Side-chain swaps in a nanobody against a Spo0E-like protein

The target is the Spo0E-like sporulation regulatory protein from Thermoanaerobacterium.

Target sequence: MKEIYKNGDNIMLLYKIVLLKKRIDKVREELDSLIKEGGDYSQVLTVSQKLDALIVNYTKIKGEIKDGNN

Starting nanobody, numbered sequentially along the chain: QVQLQESGGGLVQAGGSLRLSCAASGTTSDIRAAGWYRQAPGKEREFVATINGYLPPEYADSVKGRFTISRDNAKNTVYLQMNSLKPEDTAVYYCAVSRLVLLRRPENAHYWGQGTQVTVSS

Computed backbone of the complex, before any changes:
């Protein structure tokens, strides 16, 4: 019973990580395309900020899995 | 896991030049930005320069026009060319890298080098 509840919480966090990783990859591709197309400073800055916010979230959730296993 | 090794520090007279190097090793594929920071005795670590390949490099106001950050992706190395050095530039210089694109604040750095001393004599 204990192990089932613990495993369920980890599965939800891992699912969030997979979704965040997919979003991060998509935004990275958007940023790379902007660079190739010569996107202006404001466009590149905006997408860079979006990417950084996703990475911060991803890192936070990975830390929660590590703490939760302890 | 990223390890950073700074080199190129030393003693130089005011008006002189130095080039710092920061070689990165390990799993560097997710690294998006690199930067240089410095810390003088009794002061907080301060931002010097950052490079990320997406936006123009940024510099602290105190070093603009004198310092240039650059990188060589083939060598996984970041450089800081320091010209027209002043005694006020005396500090331990630290290399840092981040998985974030926007690396200006020290708390956004994910890995740090151990530092290299730069001393500018008057």
């Amino acid at each position: 019973m204990k192990e089932i509840y613990k495993n369920g919480d980890n599965i939800m966090l891992l699912y969030k990580i997979v979704l965040l990783k997919k979003r991060i990859d998509k935004v990275r591709e958007e940023l790379d395309s902007l660079i190739k197309e010569g996107g202006d400073y404001s466009q590149v800055l905006t997408v860079s900020q979006k990417l950084d916010a996703l990475i911060v979230n991803y890192t936070k959730i990975k830390g929660e899995i590590k703490d939760g296993n302890n | 896991q990223v390890q950073l090794q700074e080199s190129g520090g030393g003693l130089v007279q005011a008006g002189g030049s130095l080039r710092l190097s920061c070689a990165a090793s390990g799993t560097t594929s997710d690294i998006r930005a690199a930067g240089w920071y410095r810390q003088a005795p009794g002061k907080e670590r301060e931002f010097v320069a950052t490079i990320n390949g997406y936006l123009p490099p940024e510099y602290a106001d105190s070093v603009k026009g004198r310092f240039t950050i650059s990188r060589d992706n083939a060598k996984n190395t970041v450089y800081l060319q320091m010209n027209s050095l002043k005694p006020e530039d005396t500090a331990v210089y630290y290399c840092a890298v981040s998985r974030l694109v926007l690396l200006r604040r020290p708390e956004n750095a994910h890995y740090w080098g151990q530092g290299t001393q730069v001393t500018v004599s008057s």

All structures and binding outcomes here are computed predictions, not measurements.

The first variant changes the binder's leucine 55 to aspartate and leucine 100 to serine. Leu55, in CDR2, rests against target Tyr41, Val44 and Leu45, while Leu100, in CDR3, meets target Asp52, Ile55 and Val56. This variant is predicted to bind far more weakly than the starting sequence, our working design. No reliable bound arrangement emerges. Both swaps put polar groups against largely hydrophobic surfaces, and either could be responsible.

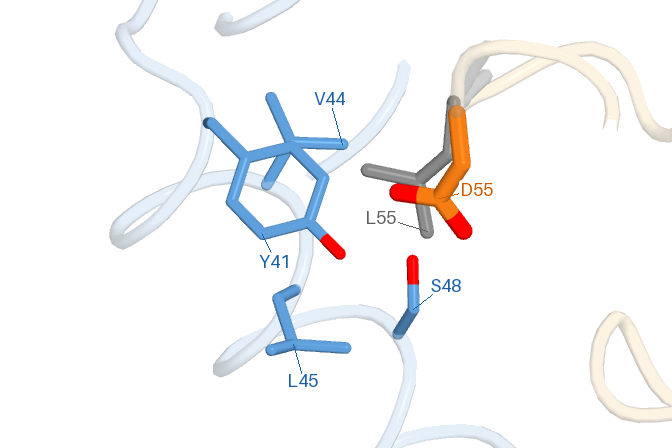
Leucine 55 to aspartate, overlaid on the earlier pose near target Tyr41, Val44 and Leu45, with the old side chain gray, the new one orange and target residues blue. Here and below, any dashes link polar atoms that lie close in one sampled model; the text goes by what most predictions agree on, which may be fewer bonds.

The next variant changes only leucine 55 to arginine, at the same patch of target Tyr41, Val44 and Leu45. Introducing it is predicted to lower binding sharply, and the complex cannot be modelled with confidence. The patch offers no acidic partner, so it probably needs a nonpolar side chain.

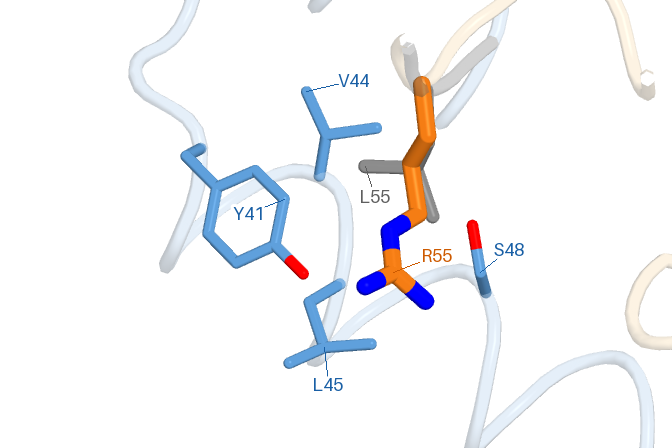
Leucine 55 to arginine, overlaid on the earlier pose near target Tyr41, Val44 and Leu45.

In CDR3, we change valine 101 to arginine. Val101 lies against target Ser48, and its backbone hydrogen-bonds to target Asp52. Predicted binding places this variant far below the working design, with no dependable pose. Although the nearby aspartate could pair with arginine, the long side chain may not fit where the loop hugs the helix.

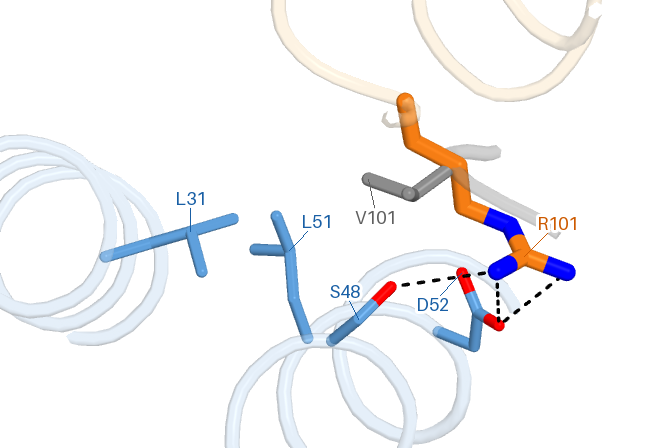
Valine 101 to arginine, with target Leu31, Ser48, Leu51 and Asp52.

One residue along, the swap is leucine 102 to tyrosine. Leu102 contacts target Leu45, Ser48, Gln49 and Asp52, and also hydrogen-bonds to Asp52 through its backbone. When you put tyrosine here, predicted affinity falls steeply and the binder's placement becomes uncertain. A rigid, hydroxyl-tipped ring may fit this spot less well than a branched chain.

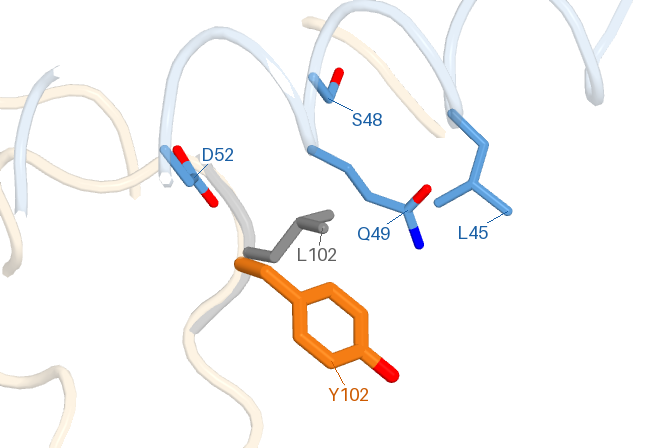
Leucine 102 to tyrosine, overlaid on the earlier pose near target Leu45, Ser48, Gln49 and Asp52.

Now we combine tyrosine 54 to methionine with valine 101 to leucine. Tyr54, in CDR2, leans on target Leu31 and Ile35, and Val101 on target Ser48. Relative to the working design, the pair greatly weakens the predicted association, leaving no trustworthy pose. Both replacements are hydrophobic, so shape probably matters too, though their effects cannot be separated.

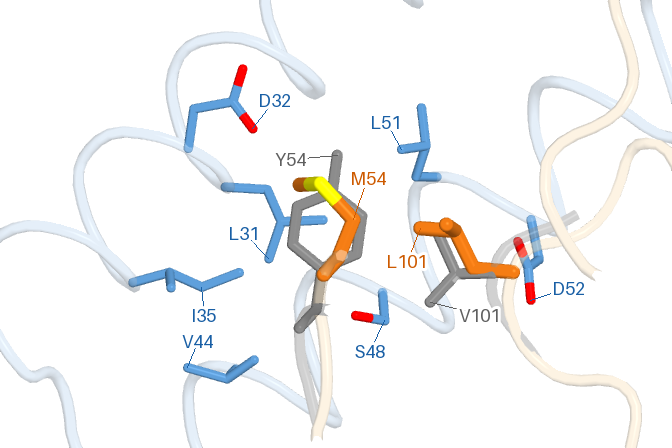
Tyrosine 54 to methionine and valine 101 to leucine, with target Leu31, Ile35, Ser48 and Asp52.

Another variant pairs aspartate 30 to serine with tyrosine 54 to glutamine. Asp30, in CDR1, forms a salt bridge with target Arg28, while Tyr54 covers target Leu31 and Ile35. Binding is expected to be much weaker than for the working design, and no convincing complex forms in the model. Losing the charge pair, the ring or both could explain this.

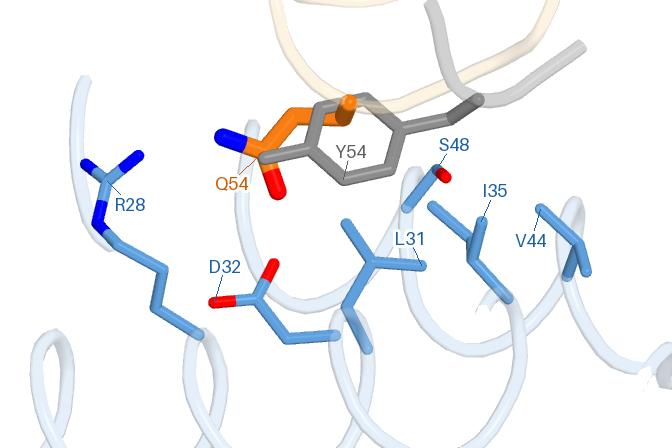
Tyrosine 54 to glutamine, with target Arg28, Leu31, Asp32 and Ile35.

We next change tyrosine 54 to aspartate alone, replacing the ring beside target Leu31 and Ile35. Introducing this swap is expected to reduce binding severely, and the pose is unresolved. A short, charged side chain probably covers these hydrophobic residues poorly and may be repelled by target Asp32.

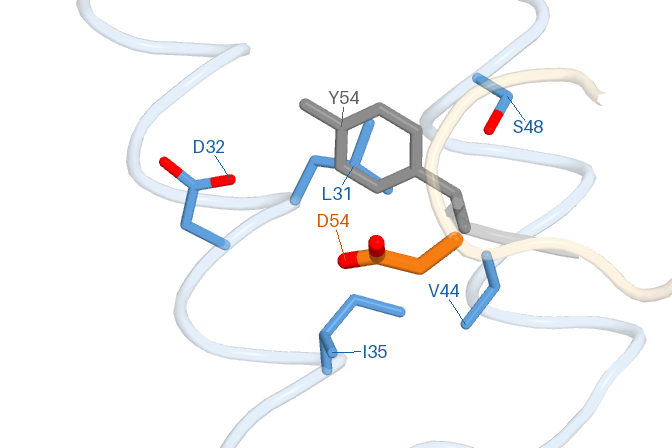
Tyrosine 54 to aspartate, overlaid on the earlier pose near target Leu31, Asp32 and Ile35.

The following swap is glutamate 58 to isoleucine, at a CDR2 position with no consistent target contact. Predicted binding places it about level with the working design, and it is not kept. Isoleucine finds no lasting contact either, which likely explains why such different chemistry matters so little.

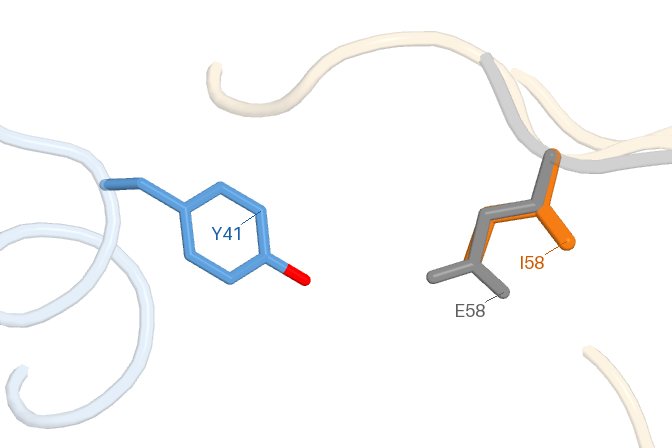
Glutamate 58 to isoleucine, with target Tyr41.

This variant combines aspartate 30 to tyrosine with leucine 102 to tyrosine, replacing the partner of target Arg28 and the side chain spanning target Leu45 to Asp52. When you put both in, predicted affinity drops heavily and no reliable pose remains. Tyr102 does this alone, so we learn little about position 30.

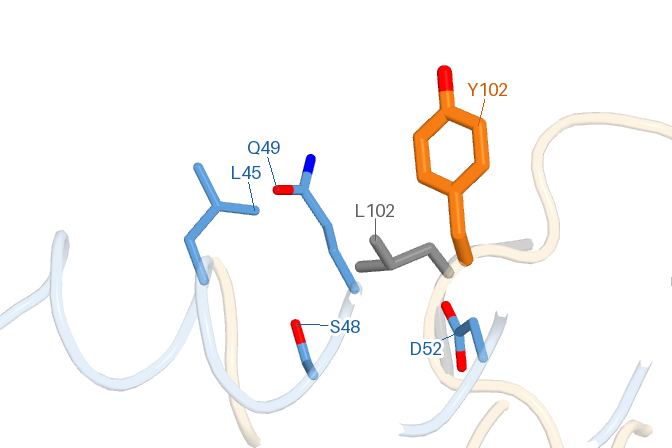
Leucine 102 to tyrosine, with target Leu45, Ser48, Gln49 and Asp52.

We then change leucine 102 to serine, shrinking the side chain that meets target Leu45, Ser48, Gln49 and Asp52. Relative to the working design, this greatly weakens the modelled association, and the binder has no well-defined placement. Serine probably supplies too little nonpolar surface to fill leucine's space.

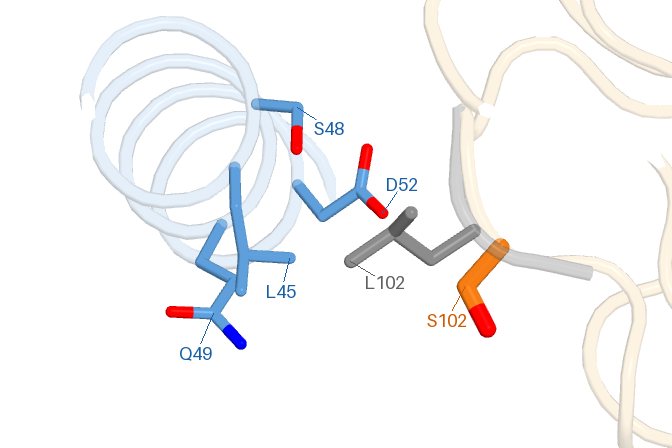
Leucine 102 to serine, with target Leu45, Ser48, Gln49 and Asp52.

Elsewhere in CDR3, we combine arginine 99 to leucine with histidine 110 to alanine. Arg99 only grazes target Ile55 and Thr59, and His110 has no persistent contact. This variant is predicted to bind more strongly, and it becomes the working design. Leu99 just brushes Ile55 and Ala110 remains out of contact, so the contacts do not explain the gain. Loop shape or reduced positive charge might, but neither swap can be credited alone.

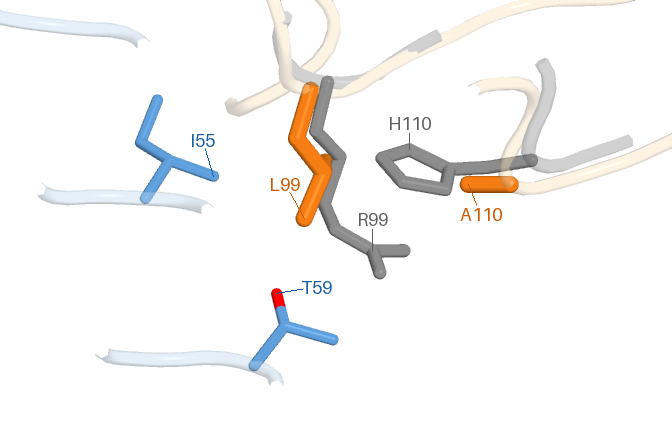
Arginine 99 to leucine and histidine 110 to alanine, with target Ile55 and Thr59.

On that background, we change arginine 32 to asparagine in CDR1. Arg32 presses against target Arg28, bringing two positive charges together. Introducing asparagine is predicted to raise binding, so this swap joins Leu99 and Ala110 in the working design. Asn32 hydrogen-bonds to Arg28, probably replacing a repulsion with a favorable polar contact.

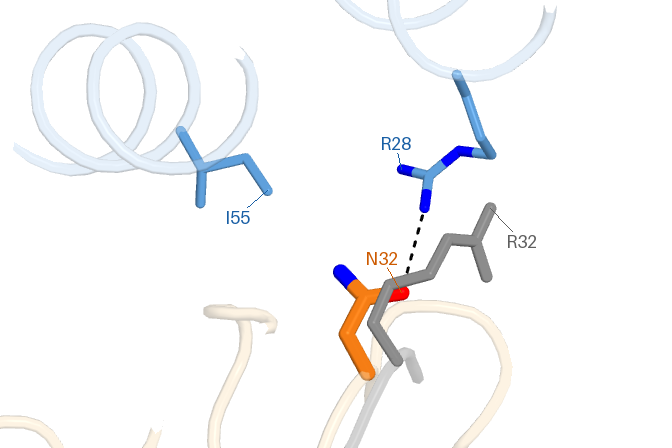
Arginine 32 to asparagine, with target Arg28 and Ile55.

Next comes leucine 100 to histidine, where leucine touches target Asp52, Ile55 and Val56. Predicted binding places the variant below the working design. His100 keeps Asp52 and Ile55 but loses Val56, and binder Leu102 loses target Ser48 and Gln49. Binder Asp30 gains salt bridges to target Lys21 and Arg28, and binder Tyr54 a hydrogen bond to target Asp32. These polar gains apparently cannot repay the lost CDR3 packing.

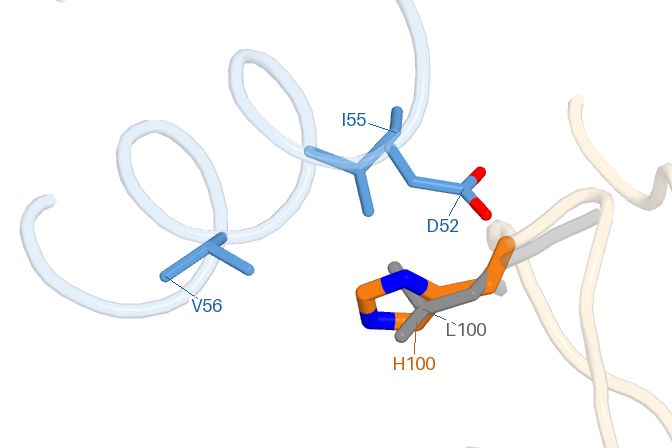
Leucine 100 to histidine, with target Asp52, Ile55 and Val56.

Back in CDR2, we change tyrosine 54 to isoleucine. In the current working design, Tyr54 rests on target Leu31 only. When you put isoleucine here, predicted affinity falls, even though Ile54 reaches both Leu31 and Ile35. The contacts do not explain this loss, though the broad aromatic ring may fit better or support the loop.

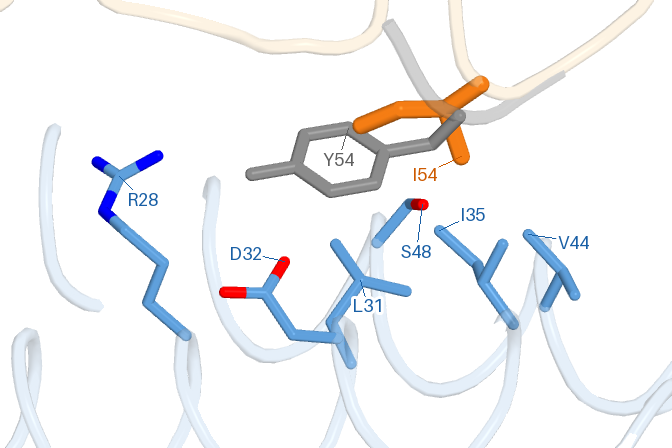
Tyrosine 54 to isoleucine, with target Leu31, Asp32 and Ile35.

We now pair glutamate 58 to asparagine with leucine 102 to serine. Glu58 by now skims target Tyr41, while Leu102 lies against target Leu45, Ser48 and Gln49. Relative to the working design, the pair strongly weakens the predicted association. Asn58 makes no stable contact, and Ser102 retains only the backbone hydrogen bond to target Asp52. Given the earlier result for serine alone, lost packing at 102 is the likelier cause.

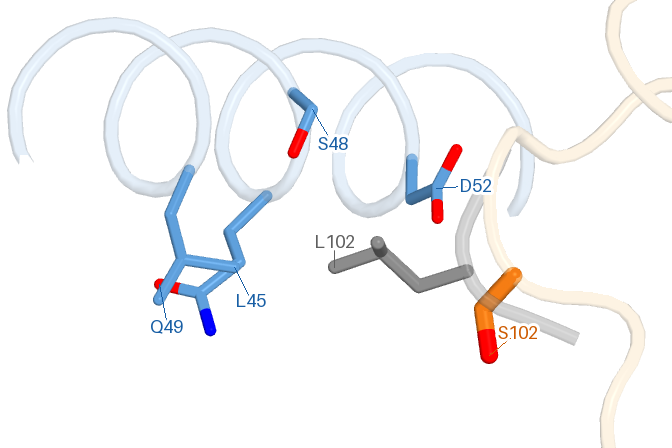
Leucine 102 to serine, with target Leu45, Ser48, Gln49 and Asp52.

Another combination is tyrosine 54 to methionine with leucine 102 to threonine, replacing the residues that cover target Leu31 and target Leu45, Ser48 and Gln49, respectively. This variant is expected to bind far more weakly than the working design. Met54 touches Leu31 and Ile35. Thr102 keeps the backbone bond to target Asp52 and adds another hydrogen bond to it, but loses leucine's packing. That looks like a poor trade, although methionine may share the blame.

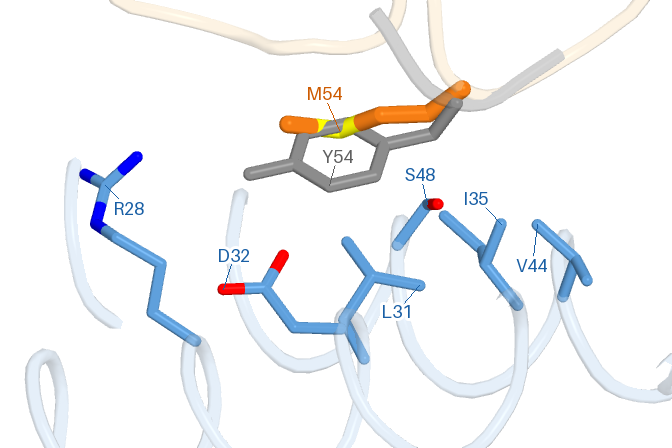
Tyrosine 54 to methionine, with target Leu31, Asp32 and Ile35.

Within CDR3, we combine leucine 100 to arginine with leucine 102 to phenylalanine. Together these leucines cover the target helix from Leu45 to Val56. Introducing the pair is expected to lower binding. Arg100 forms a salt bridge with target Asp52 but loses Ile55, while Phe102 keeps leucine's packing partners and adds Asp52, but loses the backbone hydrogen bond. Binder Val101 trades target Ser48 for Leu51 and Asp52, and binder Tyr54 also reaches Leu51. The larger side chains probably shift the loop, though neither is tested alone.

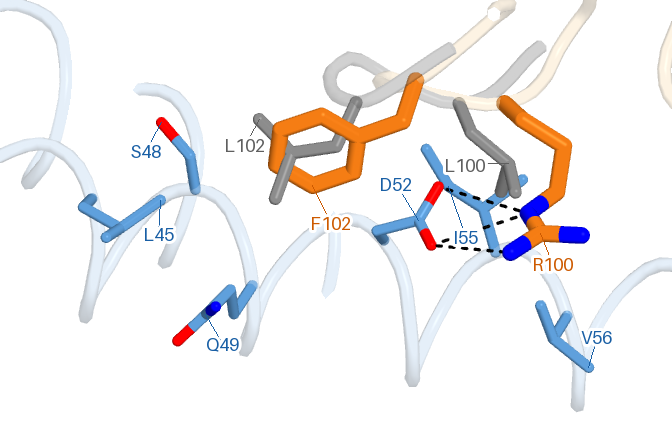
Leucine 100 to arginine and leucine 102 to phenylalanine, with target Leu45, Ser48, Gln49, Asp52, Ile55 and Val56.

The best design overall carries arginine 32 to asparagine, arginine 99 to leucine and histidine 110 to alanine. It is predicted to bind far better than the start, with moderate confidence in its modelled interface.

Final sequence: QVQLQESGGGLVQAGGSLRLSCAASGTTSDINAAGWYRQAPGKEREFVATINGYLPPEYADSVKGRFTISRDNAKNTVYLQMNSLKPEDTAVYYCAVSLLVLLRRPENAAYWGQGTQVTVSS

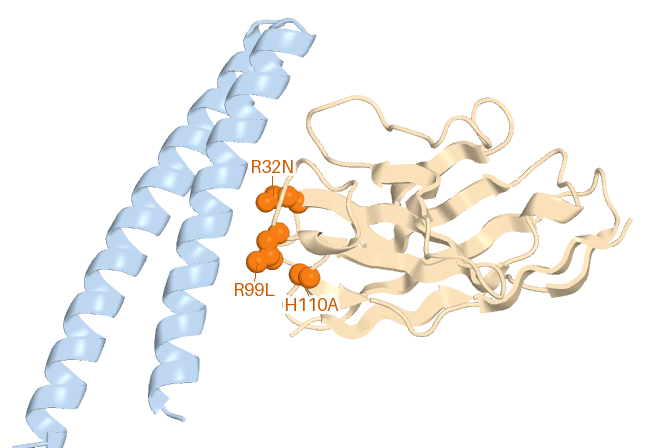
The final complex, with the target pale blue, the binder pale orange and side chains that differ from the start as orange spheres.

Against this helical surface, the predictions favor closely fitted hydrophobic side chains. In CDR2, that means tyrosine at 54 against target Leu31, leucine at 55 against target Tyr41, Val44 and Leu45, and the untested Pro56 beside Tyr41. In CDR3, it means leucine at 100 over target Ile55 and Val56, compact valine at 101 against target Ser48, and leucine at 102 against target Leu45, Ser48 and Gln49. The backbones of binder residues 101 and 102 both hydrogen-bond to target Asp52.

At the edges, the predictions favor neutral, polar asparagine at binder position 32 facing target Arg28, and Leu99 and Ala110 as a pair, while position 58 tolerates isoleucine. They argue against a positive charge beside Arg28, charged residues at 54, 55 or 101, small polar residues or tyrosine at 102, and giving up snug packing to gain a hydrogen bond or salt bridge.